# A minibinder for an Ignavibacteria AAA+ ATPase domain-containing protein

The target is an AAA+ ATPase domain-containing protein from Ignavibacteria.

Target sequence: MLESWPNGKRILIITGKVNSGKSSKLEKIIHQLNSAGKNVNGFISRGIFSGSNKTGYNLVNISTGAEYHLASTSPKKNFNLKQGSFYFNEEVFNYIYDNAKENLTADIIALDEIGHLELQNKGFYPFFKICLKDFEGKLLIVVRNSLLESVLRKFRIHNDSVIEKS

Starting binder sequence: MLTAKEIKKMSKKEKRKEYRAEFERTKRNVENAIKQILKDKLSGEPLVILTPESAIKDLEAIERRLIAARRRLERNLKAL

Structure prediction before any mutation:
């Protein structure tokens, strides 16, 4: 884990295809960091499945262990932000933004994932912008292969990042 | 943050100071996690905000983090 985070780079990006084990790799890295005495805050997406079909996401707050129902394939009250086949609850993202400062005391902030919503200034975007501006520790983010160049360009983080394929 | 290689090069006195500082950083981060738990509140929507039972579970997870941090400090200081 630490050996894949080269000298001087602030951001480690885990990239890969859908279902390539990006989240599993992220969780292994977080476990290694915790074992080394490092504090990791941030948010992990966990899929909700009916059989083999993903029907939504829960979001895990790493620092508290809390889980939020983030997205569903079914429209629901407060699940009005559509991206692809999912409806997202913007109140979850607003809550994360409102508590952003409480997360800045970590050594590492992890985000799973930065994608289509964030390229549209939605989802994690306000929180991620605070992290880029105000967080002095290291960032650990998950980005799909197909969006990697767009994310690097939009956030202007290419020179601050190391890319790790899952 | 300091790497294991950077810490290994320190004197015993410097290591002791760094290990205590490491614990204090964890304590502060845990304090902020507790602030978040206490701010978590029902919005009237069960799909967004946690129940009181899950808040208890989250506080128990925080307790485990503090115990682990104390044990890590104890091990590091004993090894000096």

All structures and outcomes here are computed predictions, and none comes from an experiment.

## The binder's second and third helices

Problem. The starting binder is the reference, the design to beat. In its helix 2, N32 packs against target E102 and hydrogen-bonds to T105, while K39 forms a salt bridge with E102. How does the N32Y, K39F variant stack up against the reference on predicted binding?

Solution. Far behind it. The model cannot place the variant reliably. Two aromatic rings probably suit this polar patch poorly, though their effects cannot be separated.

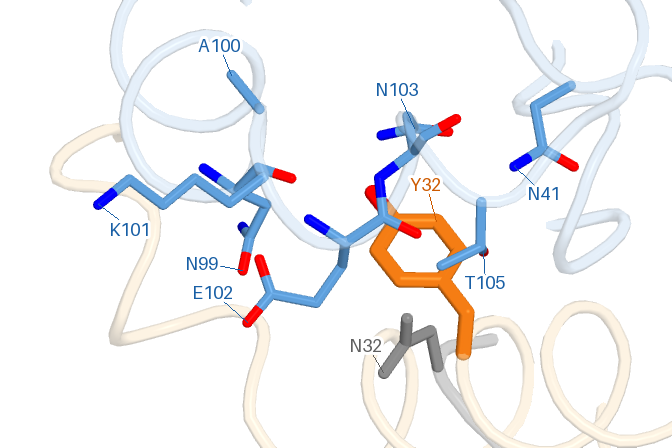
N32Y near target E102 and T105, with the old side chain gray, the new one orange and target residues blue. In every panel, a dashed line is a polar contact in that particular model; a bond that most other predictions lack is treated as absent in the text.

Problem. In binder helix 3, R65 hydrogen-bonds to the backbone of target S63. R72 bonds to the backbone of S35 and A36 and packs against A36 and G37. Evaluate the effect of R65Q with R72I on predicted affinity.

Solution. Predicted affinity falls sharply, and no dependable pose emerges. Glutamine is shorter than arginine and isoleucine has no side-chain donor, so lost bonds to the target backbone are a plausible cause.

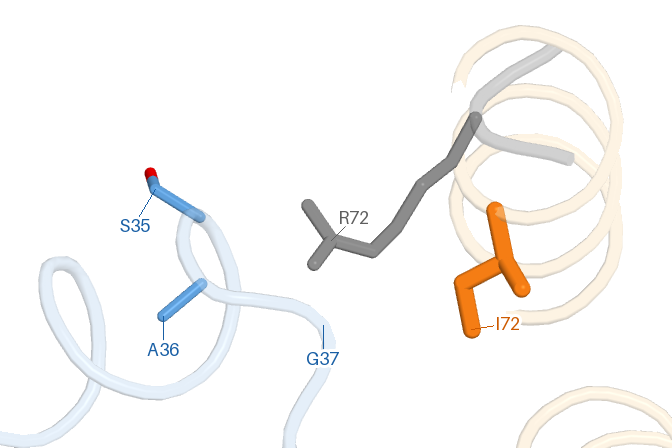
R72I beside target S35, A36 and G37.

Problem. Binder N29, in helix 2, packs against target N39 and T105 and hydrogen-bonds to N41 and T105. Is N29H deleterious to predicted binding?

Solution. Yes, it is predicted to be severely deleterious in this background. The pose is too uncertain for contacts to explain why.

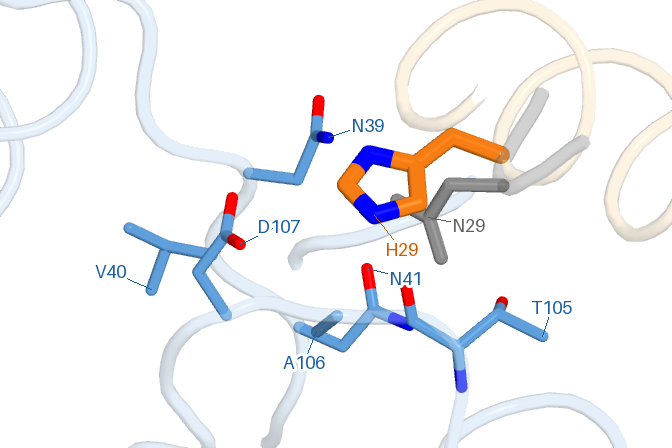
N29H among target N39, N41 and T105.

## The loop after helix 2

Problem. Binder E45 lies in a loop and has no lasting contact with the target. Is the predicted effect of E45R on affinity positive, negative or null?

Solution. Essentially null in the model. R45 only grazes target E91, and binder Q36 loses its hydrogen bond to S63. The opposite charges apparently gain little from so slight an encounter.

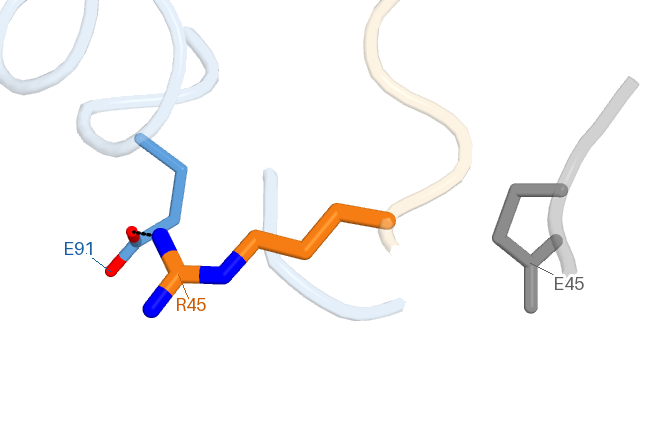
E45R near target E91.

Problem. E45N puts a small amide at the same unengaged position. True or false: predicted binding changes very little.

Solution. False; predicted binding improves, and this variant becomes the reference. N45 hydrogen-bonds to target Y95. Binder Q36 gains a bond to Y95 while giving up contacts with N61, S63 and E102, and binder D40 gains a bond to Y68. The short amide seems to suit the tyrosine better than either longer, charged side chain.

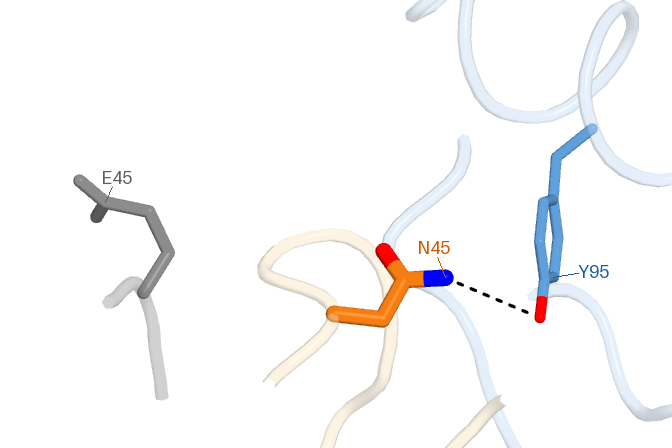
E45N beside target Y95.

## Along the face of helix 2

Problem. Binder R25 forms a salt bridge with target D107, and binder D40 hydrogen-bonds to Y68 and Y95. Where does the R25V, D40N variant stand on predicted binding?

Solution. Far behind the reference, with no trustworthy pose. Valine cannot form the salt bridge, and asparagine may accept bonds from tyrosine hydroxyls less well than aspartate. Either could be responsible.

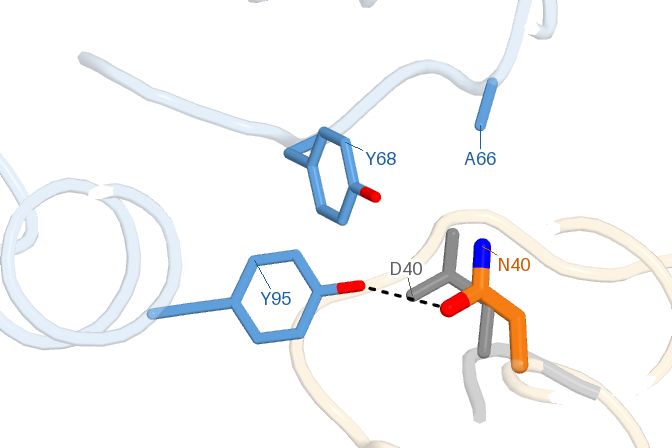
D40N near target A66, Y68 and Y95.

Problem. Binder N29 still contacts target N39, N41 and T105. Binder K39 hydrogen-bonds to N99 and pairs with E102. Evaluate the effect of N29S with K39M on predicted affinity.

Solution. Predicted affinity drops steeply. S29 keeps only the packing against target N39, M39 just brushes Y95 and N99, and binder Q36 stops packing on N99. The loss of polar bonds at both positions probably contributes.

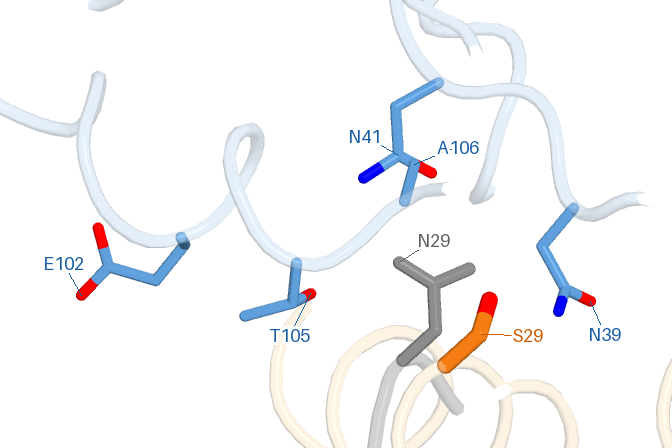
N29S near target N39, N41 and T105.

Problem. Binder N29 touches target N39, N41 and T105, while D58 in binder helix 3 packs against T64 and G65. Is N29H with D58S deleterious to predicted binding?

Solution. No; the pair is predicted to be advantageous and joins E45N in the reference. H29 packs on target N39 and bonds to N41, and S58 bonds to the T64 backbone. Binder K57 now meets E67 and R65 engages N34 and N39, while the binder's N-terminus loses some contacts. A small hydroxyl may fit well against the target's loop. However, both D58S and E45N distinguish this variant from the earlier N29H, so no single replacement can take the credit.

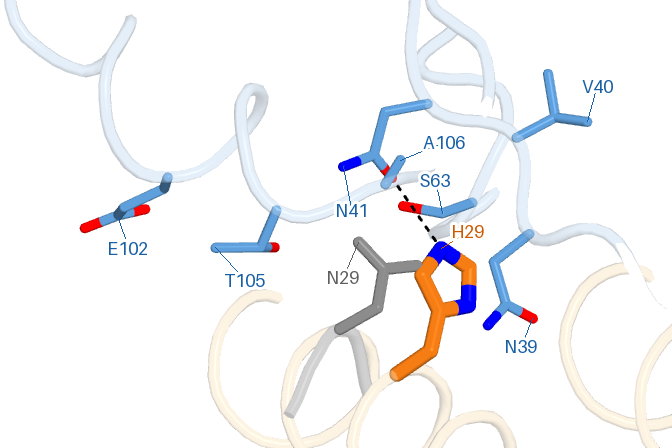
N29H near target N39, N41, S63 and T105.

Problem. Binder A33, in helix 2, packs against target S63. Is the predicted effect of A33L positive, negative or null?

Solution. Strongly negative in the model. Despite its size, L33 hardly reaches S63. Binder N32 and Q36 gain contacts, but the Q36 bond to Y95 disappears, as does packing of I37 on T64 and K57 on E67. Leucine probably does not fit where the helix lies so close to the target.

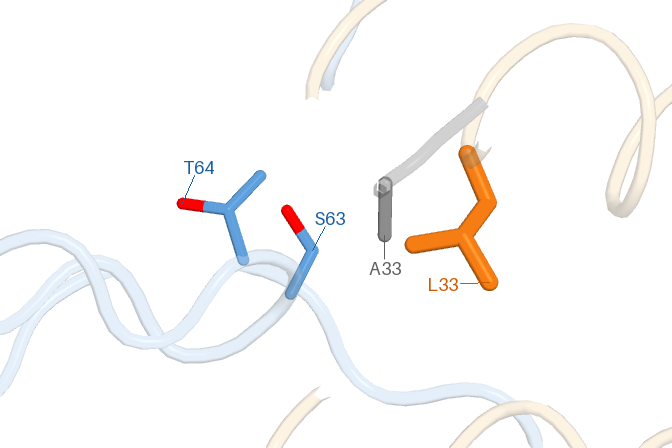
A33L beside target S63 and T64.

## The N-terminus and the edges of the interface

Problem. Binder L2, in the opening loop, grazes target K38, and A4 in helix 1 has no stable target contact. True or false: L2D with A4V changes predicted binding very little.

Solution. False; predicted binding deteriorates greatly. Neither new residue engages the target, yet the pose shifts. Binder H29, K39 and D40 gain hydrogen bonds, while A33, R65 and R72 lose contacts. The cause appears to be indirect.

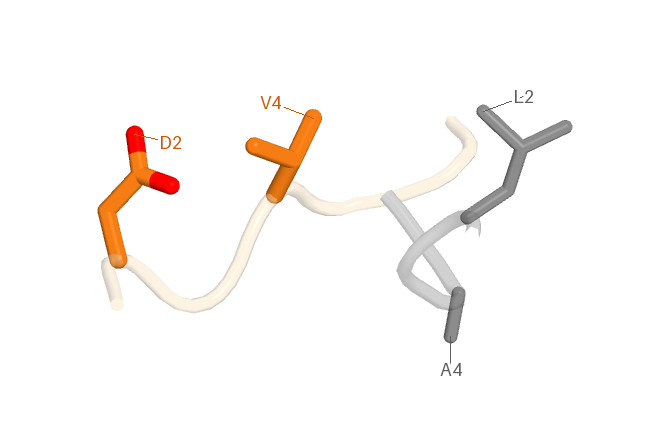
L2D and A4V, with no target residue near enough to draw.

Problem. Binder loop residue L47 packs against target E91, V92 and Y95. Binder R65 packs on N34 and bonds to N39. How does L47M with R65T compare with the reference on predicted binding?

Solution. It falls far behind. M47 packs on target Y68, E91 and V92 and makes a backbone bond with H69, while T65 packs on S63 and bonds to its backbone. The pose shifts, separating binder Q36 from Y95 and K57 from E67, and breaking the R72 bond to A36. Threonine may be too short to substitute for arginine, but neither replacement is tested alone.

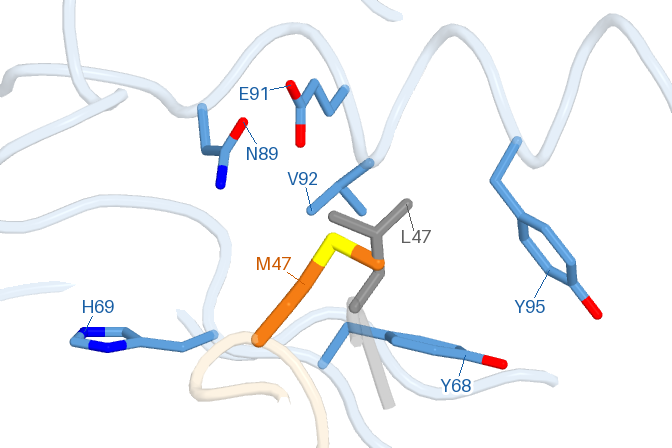
L47M among target Y68, H69, E91, V92 and Y95.

Problem. Binder E22, in helix 2, lightly touches target A36 and G37. Evaluate the effect of E22R on predicted affinity.

Solution. Predicted affinity decreases greatly. R22 finds no lasting partner, binder R65 leaves N34, and R72 loses its bond to A36. Added positive charge might disturb these arginines, although the contacts do not establish that.

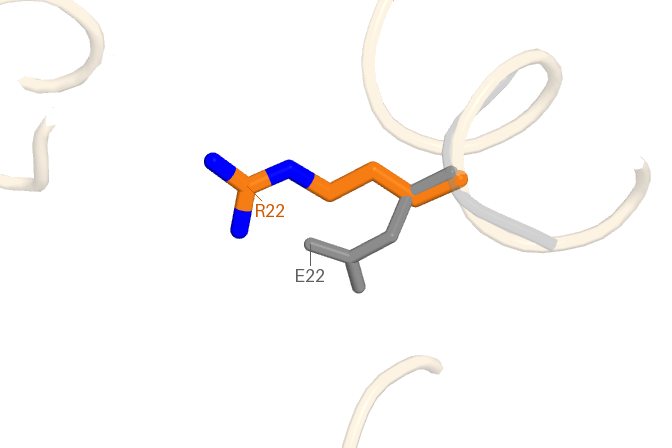
E22R, with no target residue near enough to draw.

Problem. Binder A4 makes no regular contact with the target. Is A4G deleterious to predicted binding?

Solution. Yes, the predicted harm is large. G4 is equally unengaged. Binder H29, K39 and D40 gain polar contacts, while A33, Q36 and K57 lose their contacts with S63, Y95 and E67, respectively. Glycine, like valine, favors helices less than alanine, so an unsettled helix 1 is one possible explanation.

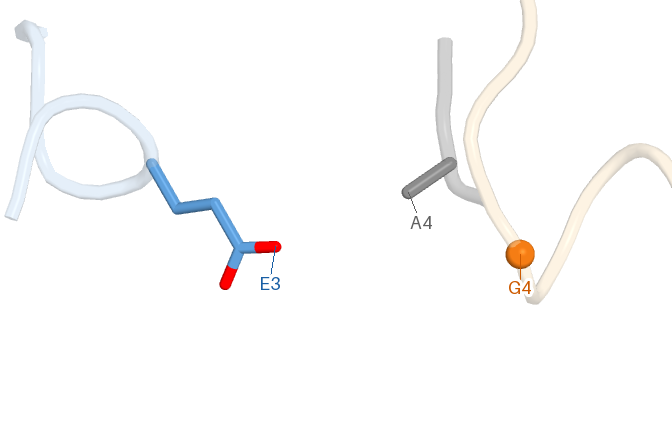
A4G near target E3.

## The tyrosine patch and the opening loop

Problem. Binder L47 rests against target E91, V92 and Y95. Is the predicted effect of L47G positive, negative or null?

Solution. Positive in the model, and L47G is carried into the reference. G47 makes a backbone-to-backbone hydrogen bond with target H69. Binder D40 gains a bond to Y68 and packs against both Y68 and Y95. M47 also bonds to H69, so that bond does not require glycine; removing the side chain may instead let D40 settle against the tyrosines.

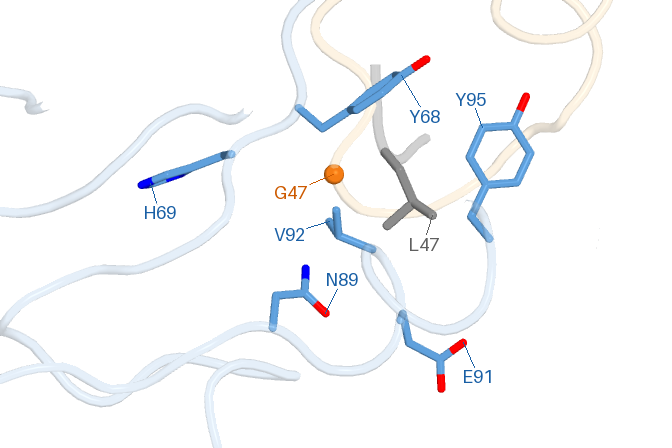
L47G near target Y68, H69, E91, V92 and Y95.

Problem. Binder D40 now bonds to and packs against target Y68 and Y95. True or false: D40Q changes predicted binding very little.

Solution. False; predicted binding deteriorates. Q40 only skims A66 and Y68. Binder Q36 and S43 lose contact with Y95, although N45 regains its bond there and M1 and E22 add packing elsewhere. A short carboxylate seems best suited to the two hydroxyls, consistent with the result for the variant containing D40N.

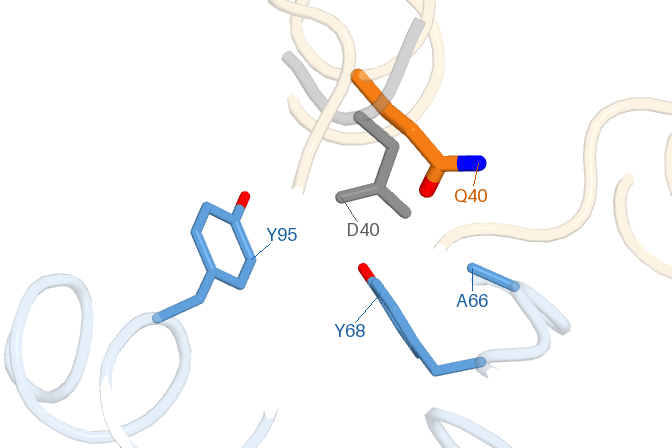
D40Q near target A66, Y68 and Y95.

Problem. Binder L2 is in glancing contact with target K38. How does L2Q stack up against the reference on predicted binding?

Solution. Roughly level, so the reference is unchanged. Q2 touches K38 just as lightly, and binder K57 no longer sits close to the like-charged target R46. Position 2 probably contributes little directly.

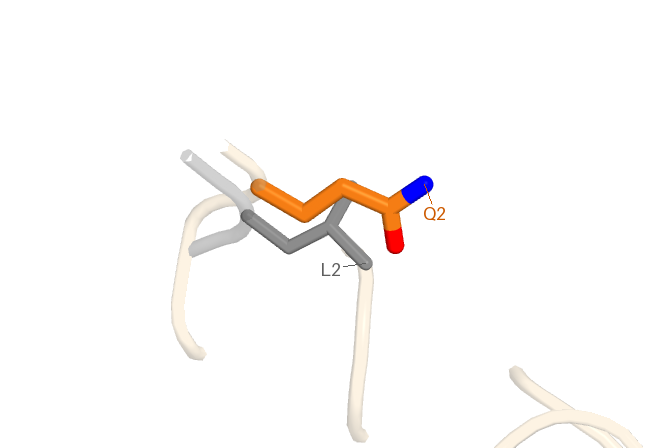
L2Q, with no target residue near enough to draw.

## What this target wants from a binder

The best design carries N29H, E45N, L47G and D58S. It has a confidently modelled interface and is predicted to bind far better than the starting binder.

Final binder sequence: MLTAKEIKKMSKKEKRKEYRAEFERTKRHVENAIKQILKDKLSGNPGVILTPESAIKSLEAIERRLIAARRRLERNLKAL

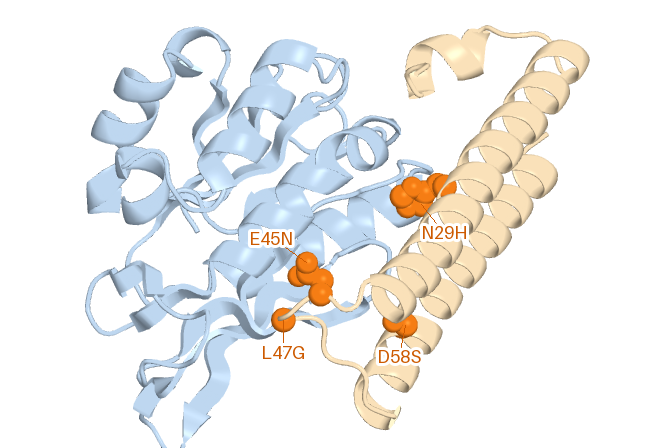
The final complex, with the target pale blue, the binder pale orange and the side chains changed from the start as orange spheres.

The predictions favor short polar groups around target Y68 and Y95: aspartate at binder position 40, supported by Q36 and S43, and asparagine at 45. They favor glycine at 47, in a loop whose backbone pairs with target H69 and, through I49, with E67. Against target S63 and T64, the preferred design has small side chains, A33 and S58. H29 meets target N39, but has been favorable only alongside E45N and D58S.

The predictions also favor keeping long, basic side chains: K39 by target N99, and R65 and R72 along the stretch from N34 to N39. These are tested only in paired replacements, so their individual importance is uncertain. The models disfavor bulk at 33, amides at 40, aromatics at 32 and 39 together, and arginine at 22. They also favor retaining A4, which shows that a residue can matter without touching the target.